Editing a minibinder against the chaperone NapD

The target was the chaperone NapD, or possibly one domain of it.

Target sequence: MSEAATARAGTPYHSSSAVVATMPDSTEAVMATLREMENVEIHGHGGGKIVVVIEGKSTGALGECLTQISLLDGVISANMVFEHVEMEEEGQEP

Starting binder sequence: SMQALVEAMLADLREMEREAEERGASRRELGLIRGMIRSAEYLLRRFEEGDPKVPNPAENFMLFYYKFSKRRGRMSRVARRVHAYLNN

A model of the two together, with the target as the first chain:
Amino acid sequence: MSEAATARAGTPYHSSSAVVATMPDSTEAVMATLREMENVEIHGHGGGKIVVVIEGKSTGALGECLTQISLLDGVISANMVFEHVEMEEEGQEP
Amino acid sequence: SMQALVEAMLADLREMEREAEERGASRRELGLIRGMIRSAEYLLRRFEEGDPKVPNPAENFMLFYYKFSKRRGRMSRVARRVHAYLNN
């Protein structure tokens, strides 16, 4: 099967927006760590908060990622704002 | 009020969605905008129900909305109101 069929054949695609609160002195270090994570995109920061989008294969995978982030040195909390699920099924429904 | 601001954000997000659809924005971008619309609708229902816990998730939602708007160079009147509220 082609790569397109595999990528779009009903594989769920989950994204989550989240806010990561950090110790004031830790924000830059936390961002450097987040940049190393392939499934995390930083959308902005300020005031000890980092706004991110996270991608994963399931709600559980997103939750595990947020837990990992919450355990980073200098992180106070990592809270989901919302989750969006993209399903590539409309053209392959039957 | 926080509720009134979220109502304004919902209207702005619906406009943002229309603009993005017209320019052929990616599935990922549209998904983020639509996620925010769903969040706003959910938060408004909680406000209407008198849920005392709603301010915390509403504040995080406002922050994401503001940073998303700023990153895209779309500093609407609503986005400026959100920024002022968050810094108050």

All structures and outcomes described here were computed predictions, and none was measured in an experiment.

With M36->Q, the binder was predicted to hold the target far less tightly than the starting design, which served as the reference until a better design replaced it. Binder M36, on helix 2, had rested against target F82, and after the edit the binder could not be placed reliably. Glutamine is close to methionine in size, but its polar amide probably made a poor partner for the aromatic ring.

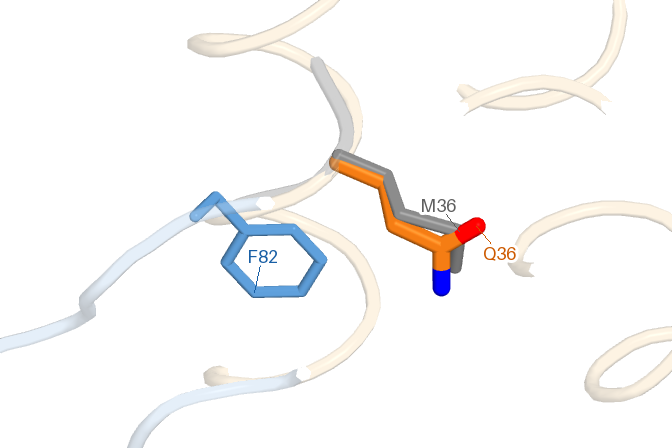
Binder edit M36->Q, overlaid on the reference pose near target F82, with the old side chain gray, the new one orange and target residues blue. Throughout, dashed lines are the polar contacts of just the one model drawn; a bond that most other predictions lack is treated as absent in the text.

Design G35->Y/F64->Y was modelled as a severely compromised binder. In the reference, binder G35 on helix 2 grazed target F82, while binder F64 on helix 3 sat among target S17, V51, V53, V81 and F82. No dependable binding position remained. Either bulk at position 35 or a hydroxyl in the largely nonpolar site around position 64 could have been responsible.

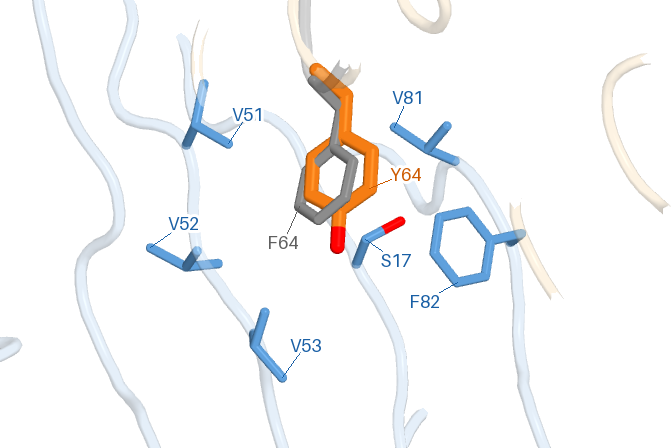
Binder edit F64->Y, overlaid on the reference pose among target S17, V51, V52, V53, V81 and F82.

The predicted effect of K67->F on binding was an improvement. On binder helix 3, the lysine had lain against target H45 and V51 and hydrogen-bonded to the H45 backbone. Phenylalanine gave up that bond but kept both neighbours and added target G44, although binder L63 slipped off target V51. A flat ring probably covered this stretch of strand better than a flexible, charged chain. This design became the reference.

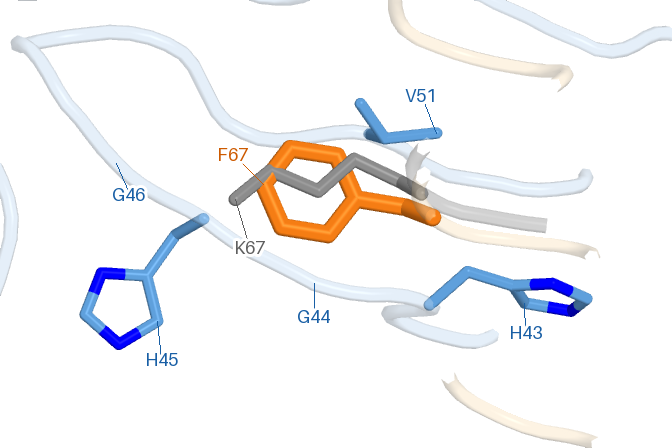
Binder edit K67->F beside target H43, G44, H45, G46 and V51.

With L32->V/F64->Q, the binder was expected to bind much more weakly. Binder L32, on helix 2, had shared target V53 and F82 with binder F64, and the edited design found no convincing placement. Both edits removed nonpolar surface from the same patch, a plausible cause of the loss.

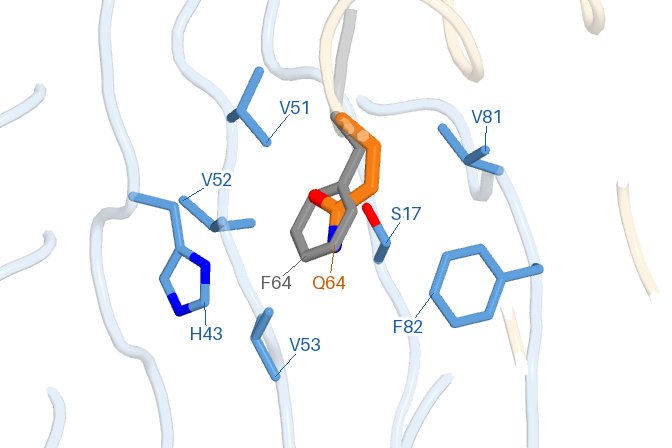
Binder edit F64->Q with target S17, H43, V51, V52, V53, V81 and F82.

Design G35->F behaved in the prediction as a far poorer binder. Binder G35 had only brushed target F82, and with a ring in its place the arrangement of the complex became uncertain. Glycine's lack of a side chain may have been what let helix 2 approach the target closely.

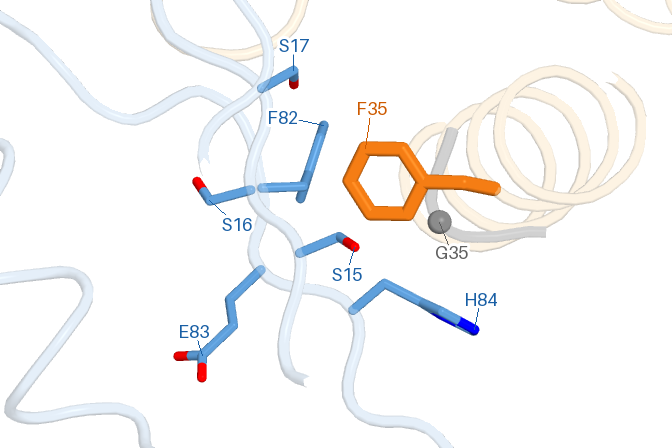
Binder edit G35->F near target S15, S16, S17, F82, E83 and H84.

The computed effect of L63->P/F68->R was a large reduction in binding. On binder helix 3, L63 had leaned on target V19 and K49, while F68 scarcely reached target H43. The new design had no trustworthy position on the target. Proline disrupts helices and was the natural suspect, but neither edit was tried alone.

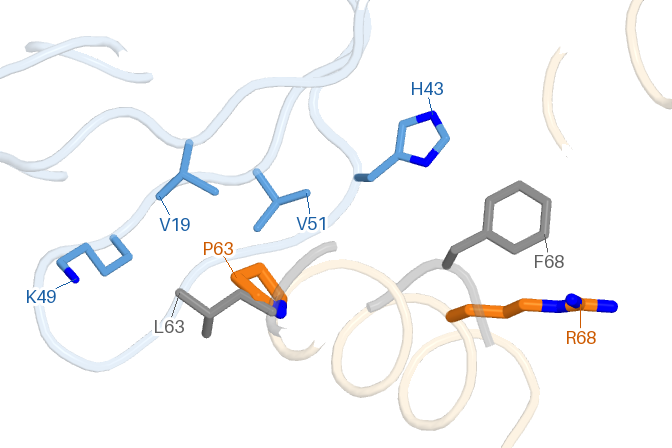
Binder edits L63->P/F68->R, overlaid on the reference pose with target V19, H43, K49 and V51.

With M36->I, predicted binding fell sharply. Isoleucine still met target F82, but binder R28 lost its salt bridge to target E41, and binder L32 parted from target V53. Being nonpolar was evidently not enough. Together with the glutamine result, this suggested that position 36 needed a side chain both greasy and unbranched.

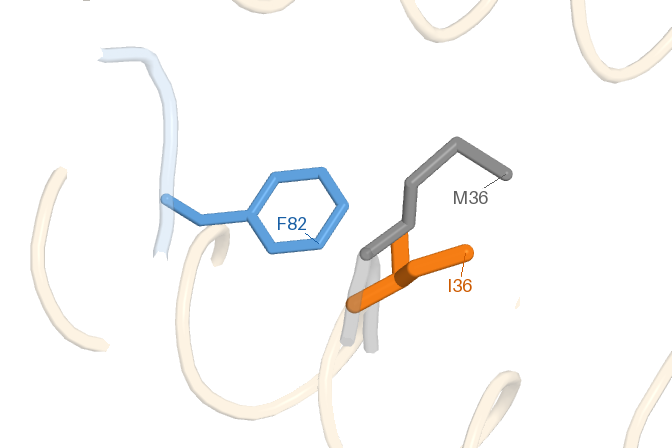
Binder edit M36->I next to target F82.

Design G35->M was computed to be a much weaker binder. Methionine pressed against target F82 and H84, where glycine had made almost no contact, so touching more of the target did not mean fitting it better. As with the aromatic replacements, the added bulk may have kept helix 2 from seating properly.

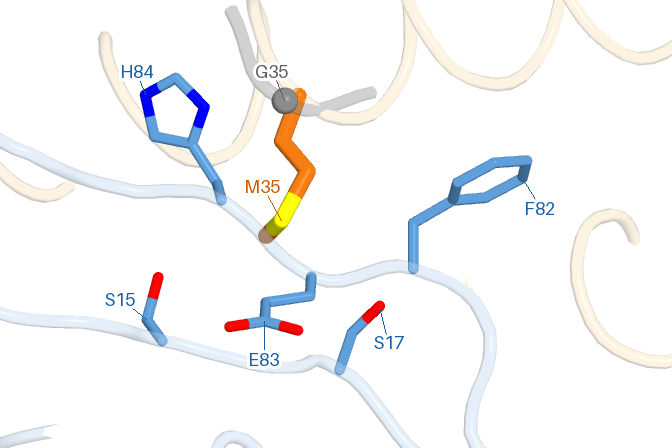
Binder edit G35->M with target S15, S17, F82, E83 and H84.

Judged against the reference, the predicted effect of R28->K/F67->L on binding was about neutral. Binder K28, on helix 2, preserved the salt bridges to target E41 and E55, and binder L67 kept target H45 and V51 but not G44. Other contacts came and went: binder R27 gained a salt bridge to target E86, for example, while binder F64 left target V53. Conserving the positive charge and the nonpolar cover seemed sufficient, though offsetting effects were possible. Neither edit was kept.

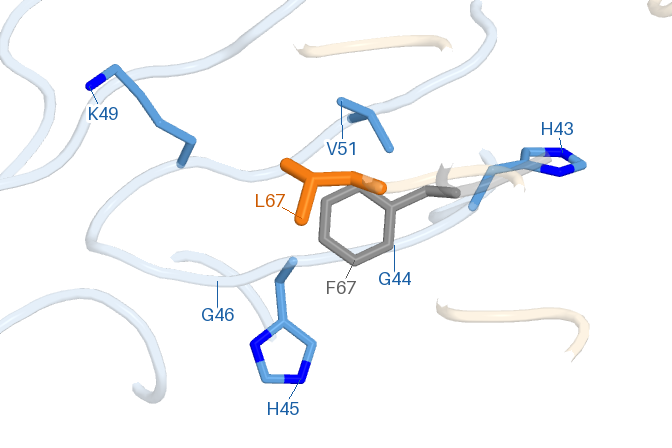
Binder edit F67->L beside target H43, G44, H45, G46, K49 and V51.

With L32->V alone, the binder was predicted to bind less tightly. Leucine had nestled against target V53 and F82, whereas the shorter valine only skimmed these and target S17, apparently lacking the reach. The loss was milder than with L32->V/F64->Q, implying that replacing binder F64 had done harm of its own.

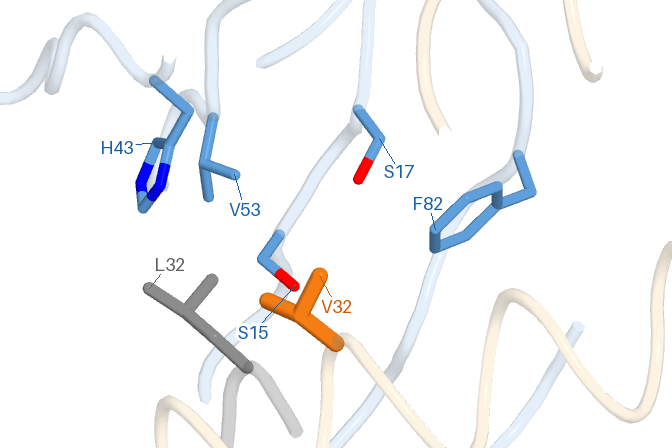
Binder edit L32->V near target S15, S17, H43, V53 and F82.

Design S39->K/Y42->R was modelled as an improved binder. On binder helix 2, S39 had hardly reached target V81 and F82, but lysine lay along both and hydrogen-bonded to the V81 backbone. Binder R42 made glancing contact with target F82, where tyrosine had had no lasting partner. Lysine's long carbon chain and donor tip offered a likely explanation, but the edits were not separated. Both were carried into the new reference.

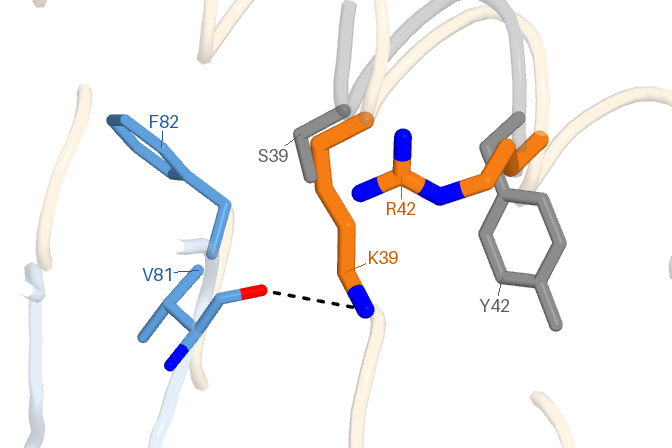
Binder edits S39->K/Y42->R with target V81 and F82.

The expected effect of N60->D was a steep drop in binding. Binder N60, on helix 3, had rested on target V19, while aspartate held no consistent contact. The two side chains have nearly the same shape, so the cost probably came from placing a negative charge beside a nonpolar surface.

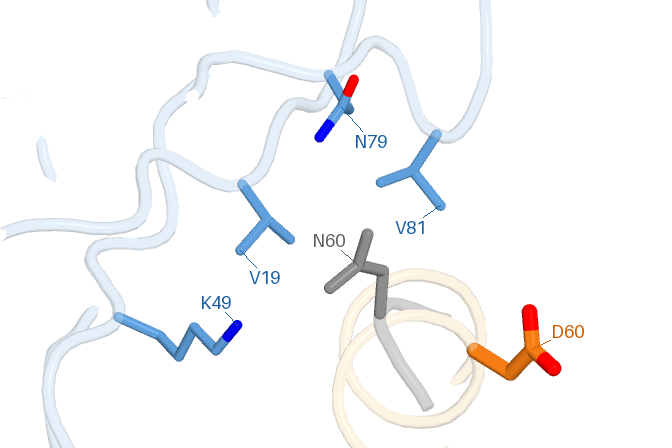
Binder edit N60->D near target V19, K49, N79 and V81.

With N56->E, the binder was predicted to bind about as before. Neither residue at this position on binder helix 3 stayed in contact with the target, which may explain why a new charge was tolerated here. The reference was unchanged.

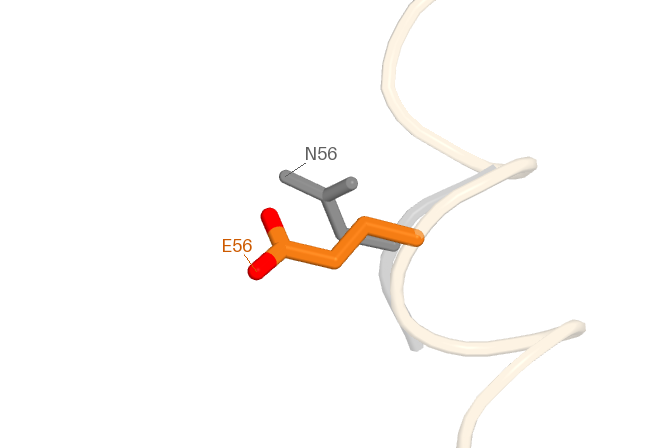
Binder edit N56->E, with no target residue close enough to be drawn.

Design L32->F/N56->E emerged from the prediction as a stronger binder. Binder F32 retained target V53 and F82 and extended to target S15, while binder E56 still had no steady partner. Binder N60 also gained a hydrogen bond to target K49, and binder F67 reached target H43. Since N56->E alone had been neutral, the gain most likely came from the larger ring filling the space at position 32. This design, with both edits, became the reference.

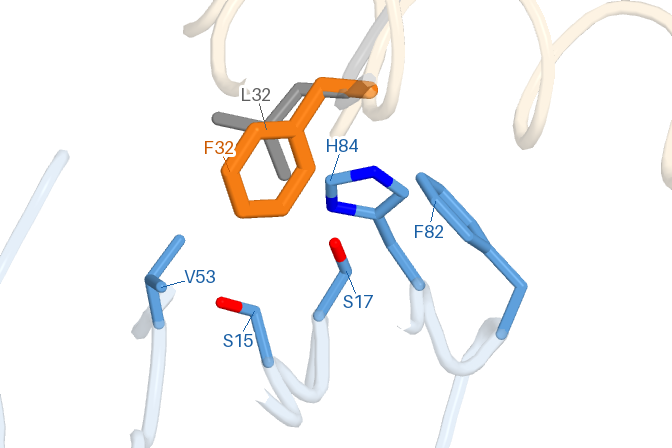
Binder edit L32->F among target S15, S17, V53, F82 and H84.

The modelled effect of E59->V/R71->H was a large loss of binding. On binder helix 3, E59 had lightly touched target K49, and valine lost that contact, while H71 lay against target H43 as arginine had. Binder F64 gained target V81, but binder F32, N60 and L63 lost their links to target S15, K49 and V51, respectively. Removing two charges may have unsettled the interface, though the local contacts did not explain so large a loss or single out either edit.

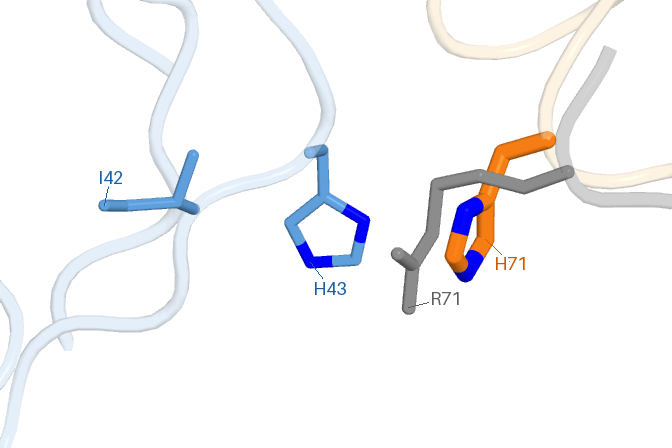
Binder edit R71->H beside target I42 and H43.

With F32->A/F67->V, the binder was expected to grip the target far more weakly. Binder A32 lost target S15 and V53 and merely grazed F82 and H84. Binder V67 no longer covered target H45, and binder F64 came away from target V53. Shrinking both rings probably left the interface underfilled, with each edit's share unknown.

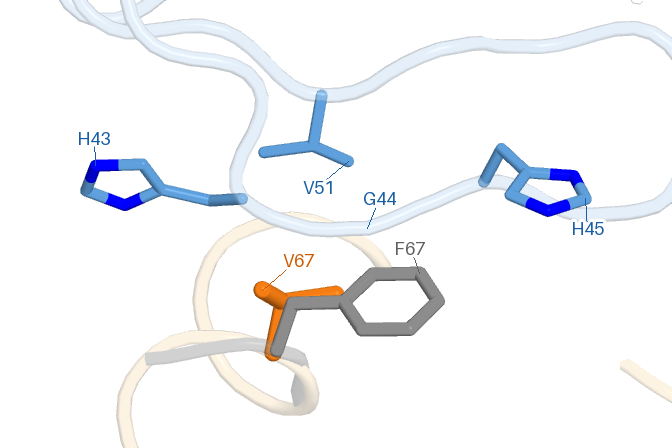
Binder edit F67->V with target H43, G44, H45 and V51.

The best design overall carried L32->F/S39->K/Y42->R/N56->E/K67->F. It was predicted to bind far better than the starting design, and its interface was modelled with confidence.

Final binder sequence: SMQALVEAMLADLREMEREAEERGASRRELGFIRGMIRKAERLLRRFEEGDPKVPEPAENFMLFYYFFSKRRGRMSRVARRVHAYLNN

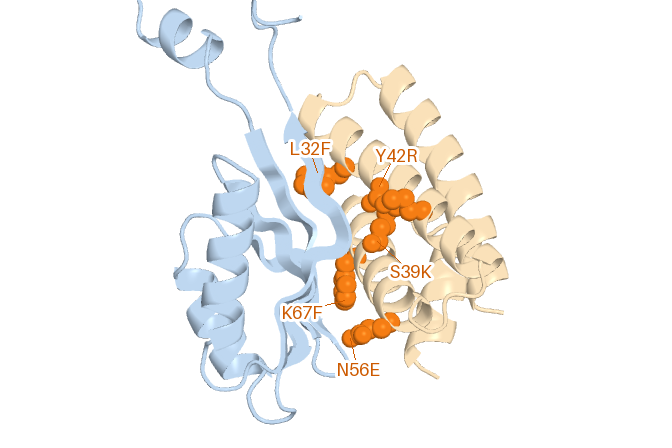
The whole final complex, with the target pale blue, the binder pale orange and side chains that differ from the start as orange spheres.

The predictions favored a binder that covered NapD's strands with large nonpolar side chains from helices 2 and 3. Binder F32 and F64 shared target V53 and F82, unbranched binder M36 also met F82, and binder F67 covered target H43 to H45 and V51. Leucine appeared tolerable at position 67 in a paired edit. Binder F61 and L63 extended this surface onto target V81 and V51, respectively.

Around that core, the favored design had positive charges at binder positions 27 and 28, facing target E86 and the target pair E41 and E55. Binder K39, introduced together with R42, reached the backbone of target V81, neutral binder N60 met target V19 and K49, and binder R71 lay against target H43.

The predictions argued against bulk at binder position 35, short side chains at 32, polar or beta-branched ones at 36 and a negative charge at 60. On the less direct evidence of paired edits, they also disfavored polar groups at 64, proline at 63, valine at 67 and removing the charges at 59 and 71 together.